Designing a nanobody against a bacterial cytosolic protein

How does a binder cover a surface where oily and charged side chains lie side by side? The target, a bacterial cytosolic protein or possibly one domain of it, poses this problem across a set of β-strands and their adjoining loops. Burying nonpolar groups is generally favorable, but charged groups that lose their water need partners in return.

Target sequence: MKPTKVILKDASYLHSKTSITFILKDVVIEEDNKIYYFDTSATFEDQEVKFEFALFDSDMDNLKHMDCDNPVTEIYFIEPDLHFTIIDFNQELLCIYIDFDSGLRHSNMATESGISLRINVAKSDFTKFINELASLH

Starting nanobody: QVQLQESGGGLVQAGGSLRLSCAASGSGFSIRVAGWYRQAPGKQRELVAVIKDGDTPYADSVKGRFTISRDNAKNTVYLQMDSLRPEDTAVYYCNALVKQGDGRGYWGQGTQVTVSS

Residues are numbered sequentially along each chain, not by an antibody scheme. All structures and effects on binding described here are computed predictions, not laboratory measurements.

1. What does Pro57→Ile, in the binder's CDR2, do to the starting design? It is expected to enhance affinity greatly, and the variant becomes the running best. Proline rests only against target Arg118, whereas isoleucine also reaches Phe89, Cys95 and Tyr97. The backbone of binder Thr56 gains a hydrogen bond to Arg118 as well. The branched hydrocarbon probably fills a nonpolar patch that proline leaves uncovered.

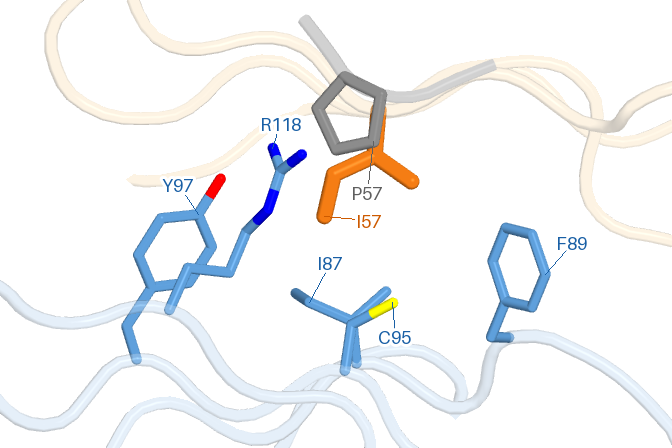
Pro57→Ile, with the old side chain in gray, the new one in orange, and target Ile87, Phe89, Cys95, Tyr97 and Arg118 in blue. Throughout, dashed lines are the polar contacts of just the one model drawn; only those that persist from model to model count as bonds in the text.

2. How does Asp53→Ser in CDR2 compare with the running best? Predicted affinity is about the same, and the change is not kept. Neither side chain makes a lasting contact with the target, which may be why removing the charge matters so little.

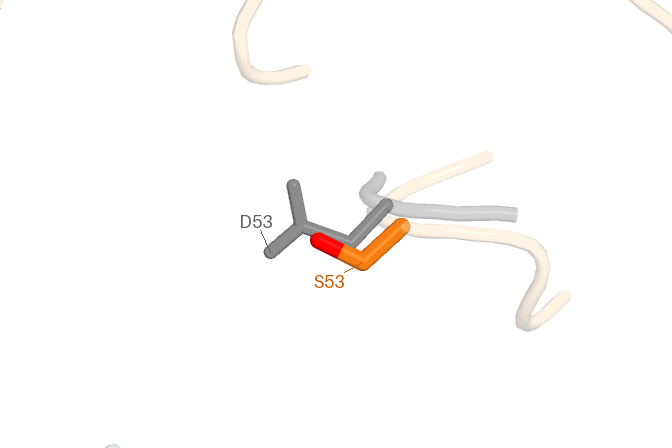
Asp53→Ser, with no target residue near enough to be drawn.

3. What follows from Thr56→Gln, in the same loop? By the model, binding is about as likely as before, so threonine stays. Both residues hydrogen-bond to target Arg118 through their backbone, an interaction that need not depend on the side chain.

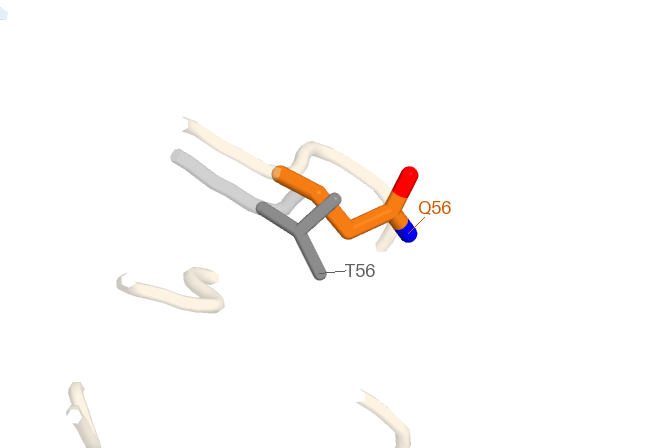
Thr56→Gln, shown without target residues because none is close enough.

4. What is the effect of Leu97→Gly in CDR3? It is expected to reduce affinity. Leucine lies against target Val72 and Glu74, while glycine only grazes these and Asn70. Binder Val33 picks up contacts with target Glu74 and Thr85, but binder Asp53 comes near the like charge of target Asp99. Lost packing, perhaps with some repulsion, is the likely cost.

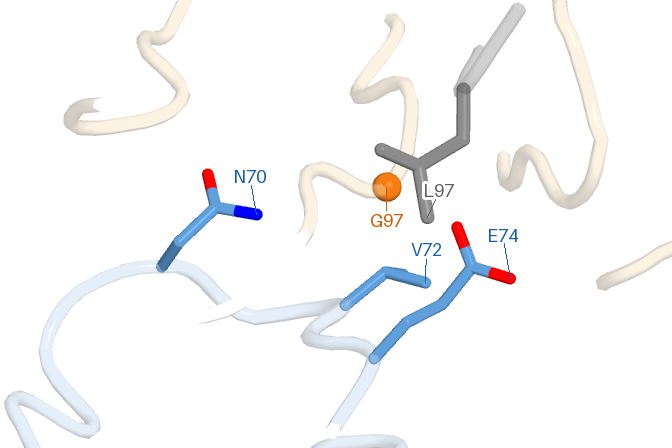
Leu97→Gly beside target Asn70, Val72 and Glu74.

5. How does the charge reversal Asp55→Lys in CDR2 fare? The model makes this variant far less likely to bind. Aspartate forms a salt bridge with target Arg118, and both touches and hydrogen-bonds to Tyr97. Lysine lies along target Tyr97 and Ser116 without either polar interaction, and the backbone bond from binder Thr56 to Arg118 disappears too. A positive group seems poorly suited to a place beside arginine.

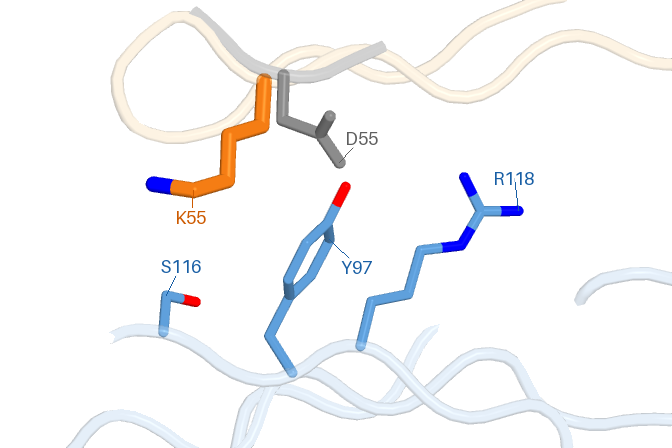
Asp55→Lys with target Tyr97, Ser116 and Arg118.

6. Where does Leu97→Val leave the design? Expected affinity is essentially unchanged, and leucine remains. Valine keeps the contacts with target Val72 and Glu74 and adds Thr73. Elsewhere, binder Val33 meets target Thr85, binder Asn95 meets target Val72, and binder Tyr37 hydrogen-bonds to the backbone of target Asp88. A smaller aliphatic residue apparently suffices, though the added contacts bring no clear gain.

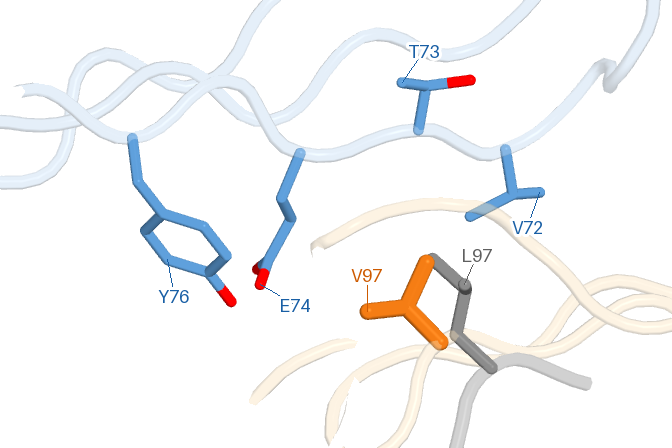
Leu97→Val near target Val72, Thr73, Glu74 and Tyr76.

7. What happens with Asp55→Tyr? A large reduction in affinity is predicted. The ring touches target Tyr97, but the hydrogen bond to that residue and the salt bridge to Arg118 are gone, as is binder Thr56's backbone bond. Binder Leu97 gains contact with target Thr73, and binder Gly103 forms a backbone hydrogen bond with target Glu74, but these do not appear to replace aspartate's polar interactions.

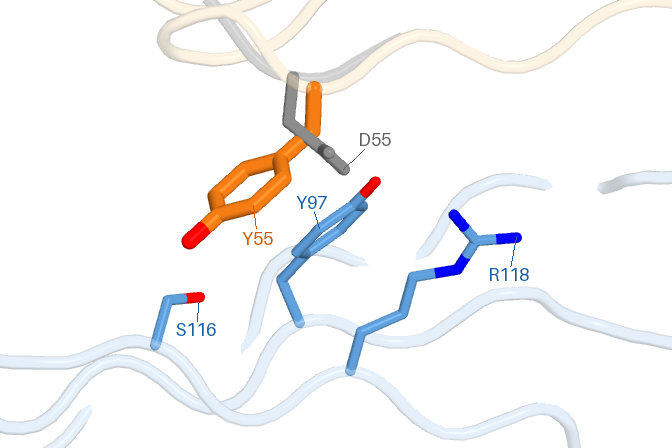
Asp55→Tyr alongside target Tyr97, Ser116 and Arg118.

8. How does an aromatic ring in CDR3, Leu97→Phe, affect the design? Binding becomes less likely, by the model. Phenylalanine retains target Val72 but loses Glu74. Binder Arg32 gains a hydrogen bond to target His83, while binder Gln44 loses its bond to target Gln91. The broad, flat ring may fit this stretch of strand less well than leucine.

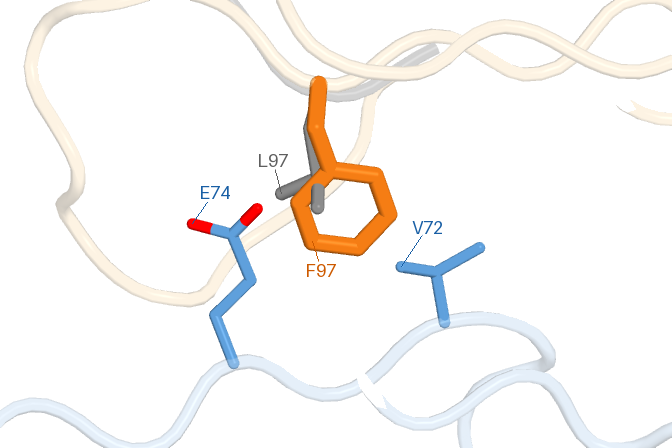
Leu97→Phe next to target Val72 and Glu74.

9. What does Ile57→Asn do in CDR2? It is expected to reduce affinity sharply. Of isoleucine's partners on the target, only Phe89 remains, with Cys95, Tyr97 and Arg118 lost. A backbone bond appears between binder Gly103 and target Glu74 without making up the difference. Asparagine is somewhat smaller and much more polar, probably a poor match for this patch on both counts.

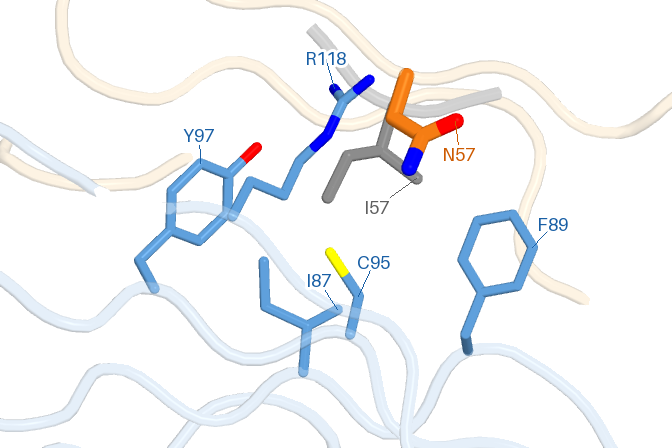
Ile57→Asn among target Ile87, Phe89, Cys95, Tyr97 and Arg118.

10. What about Val50→Asn, also in CDR2? The variant is less likely to bind, according to the model. Both residues sit against target Ile87, so the contacts alone do not explain the result. One possibility is that the amide gives up water and finds no hydrogen-bond partner on that hydrocarbon side chain.

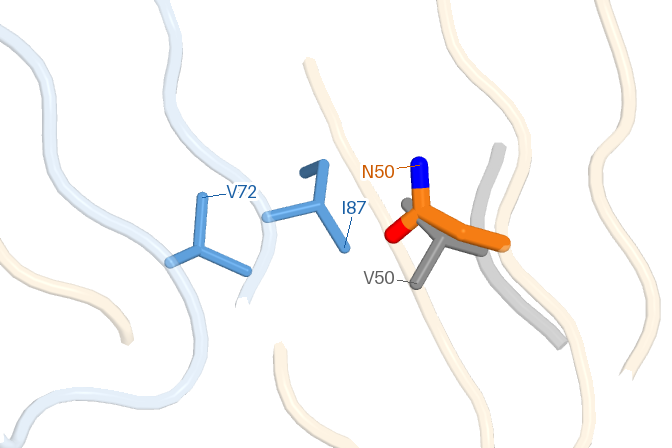
Val50→Asn with target Val72 and Ile87.

11. What comes of Gly105→Asn in CDR3? The change is expected to enhance affinity, and it joins Ile57 in the running best. Gly105 has a backbone bond to target Val72 in the starting design, but no stable contact once Ile57 is present. Asparagine rests against target Asn70 and hydrogen-bonds to the backbone of Val72, plausibly anchoring CDR3 to the strand.

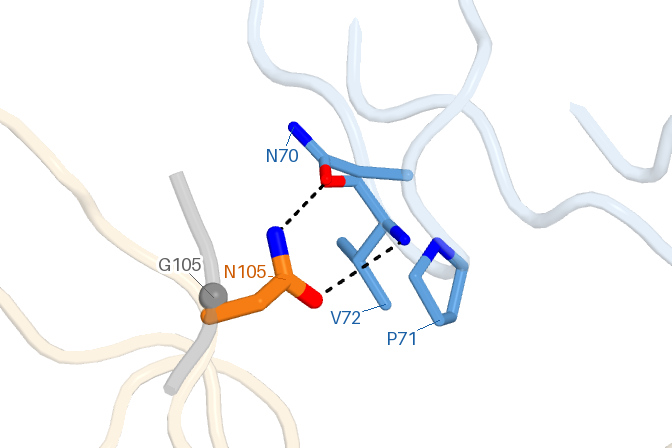
Gly105→Asn beside target Asn70, Pro71 and Val72.

12. How does Ala59→Ser in CDR2 compare with this new running best? Modelled affinity holds about level, and alanine is retained. Either residue only brushes target Phe89, so the added hydroxyl seems to have little to gain or disturb.

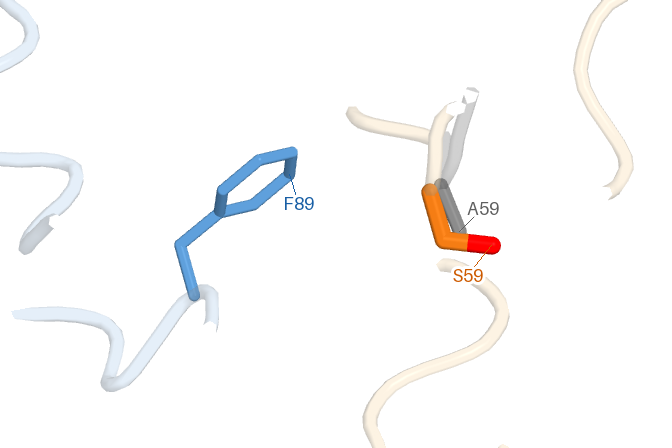
Ala59→Ser near target Phe89.

13. What is the result of Asp55→Pro? Affinity is expected to fall. Proline stays in contact with target Tyr97 but offers neither the hydrogen bond to it nor the salt bridge to Arg118. Lysine and tyrosine lose the same interactions, which suggests a shared cause. Proline's milder penalty may reflect the survival of binder Thr56's backbone bond.

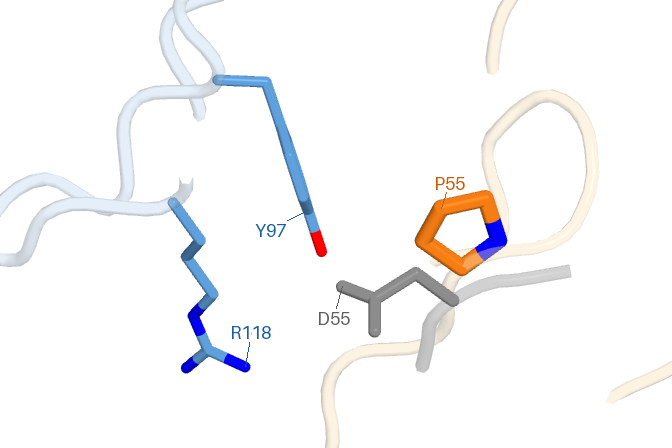
Asp55→Pro with target Tyr97 and Arg118.

14. How does the design respond to Ile57→Glu? By the model, it becomes far less likely to bind. Glutamate touches target Arg118 and forms a salt bridge with it, but gives up Phe89, Cys95 and Tyr97. At this position, covering nonpolar surface appears to be worth much more than an added charge pair.

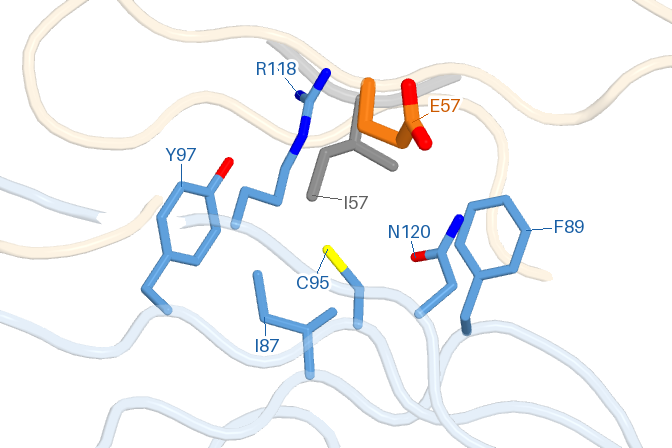
Ile57→Glu among target Ile87, Phe89, Cys95, Tyr97, Arg118 and Asn120.

15. And Ile57→Trp, with its large ring system? This is predicted to reduce affinity greatly. Tryptophan still reaches target Phe89, Cys95 and Arg118, but misses Tyr97, as do asparagine and glutamate. Hydrophobic character alone seems insufficient, and isoleucine's compact shape probably matters too.

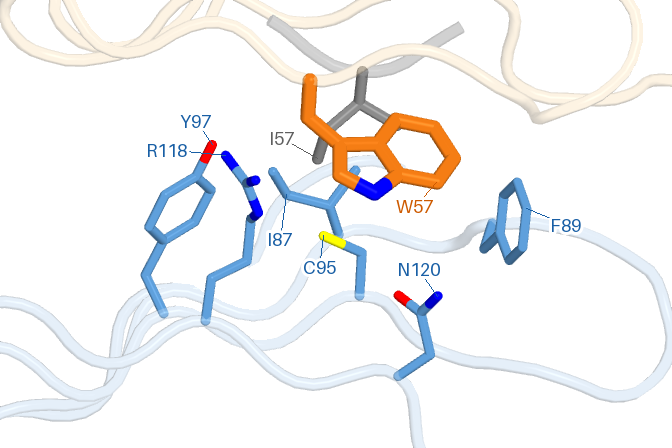
Ile57→Trp with target Ile87, Phe89, Cys95, Tyr97, Arg118 and Asn120.

16. What does the isomer swap Leu97→Ile bring? Predicted affinity hardly moves, and leucine stays. Isoleucine holds target Val72 and loses Glu74, just as phenylalanine does, so that loss alone cannot explain phenylalanine's penalty. Taken together, the variants suggest that this position suits a medium-sized aliphatic side chain.

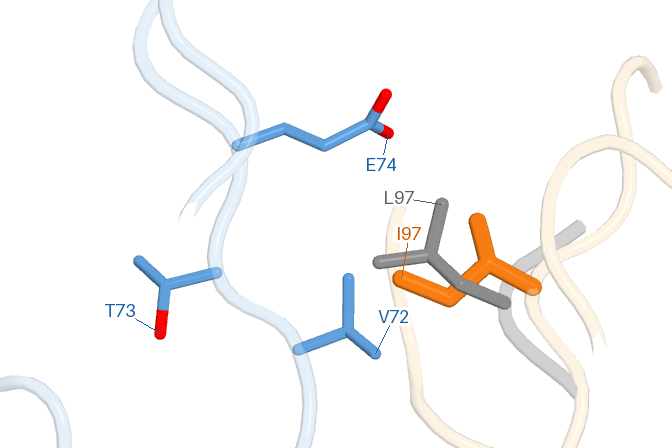
Leu97→Ile beside target Val72, Thr73 and Glu74.

17. What does Val33→Gly do in CDR1? It leaves the nanobody far less likely to bind in the model. Valine presses against target Val72, whereas glycine scarcely reaches it, and the binder shifts position. Binder Tyr37 now hydrogen-bonds to target Asp88, and binder Leu47 and Val50 meet target Asp88 and Pro71, respectively. Meanwhile, binder Gln44 loses its bond to target Gln91, and binder Lys52 loses its packing against target Thr85 and Tyr97. Valine may therefore help seat the whole interface.

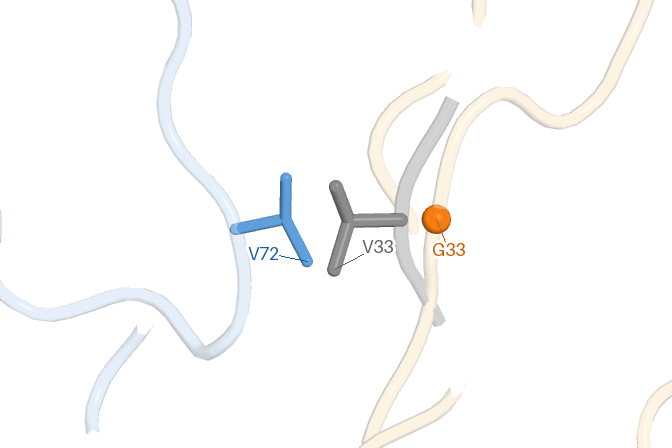
Val33→Gly near target Val72, with the old binder overlaid on the new pose.

The best design overall comes from trial 11 and carries Pro57→Ile and Gly105→Asn. It is predicted to be far more likely to bind than the start, and its interface is modelled with confidence.

Final nanobody: QVQLQESGGGLVQAGGSLRLSCAASGSGFSIRVAGWYRQAPGKQRELVAVIKDGDTIYADSVKGRFTISRDNAKNTVYLQMDSLRPEDTAVYYCNALVKQGDGRNYWGQGTQVTVSS

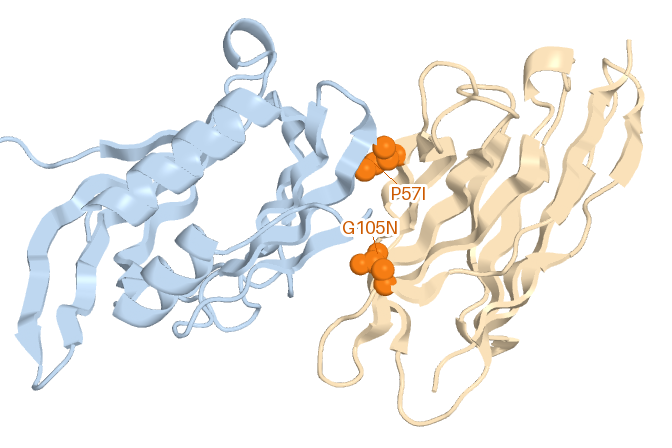
The whole final complex, with the target pale blue, the binder pale orange, and the changed side chains Ile57 and Asn105 as orange spheres.

For this target, the predictions favor compact aliphatic side chains over its nonpolar surface. Binder Ile57 covers target Phe89, Cys95 and Tyr97, binder Val50 meets target Ile87, and binder Val33 and Leu97 lie against target Val72. Valine or isoleucine serves about equally well at binder position 97.

Polar residues are favored where they have definite partners: binder Asp55 with target Arg118 and Tyr97, and binder Asn105 with the backbone of target Val72. Other contacts are present but untested. Binder Arg32 and Lys52 pair with target Glu74 and Asp99, respectively, while the framework's Tyr37 and Trp107 cover target Pro71 and its Leu47 covers target Phe89. Binder positions 53, 56 and 59 each tolerate the one change tried.

In the binder, the predictions argue against glycine at 33 or 97, asparagine at 50, polar or charged groups at 57, bulky aromatic rings at 57 or 97, and giving up the aspartate at 55.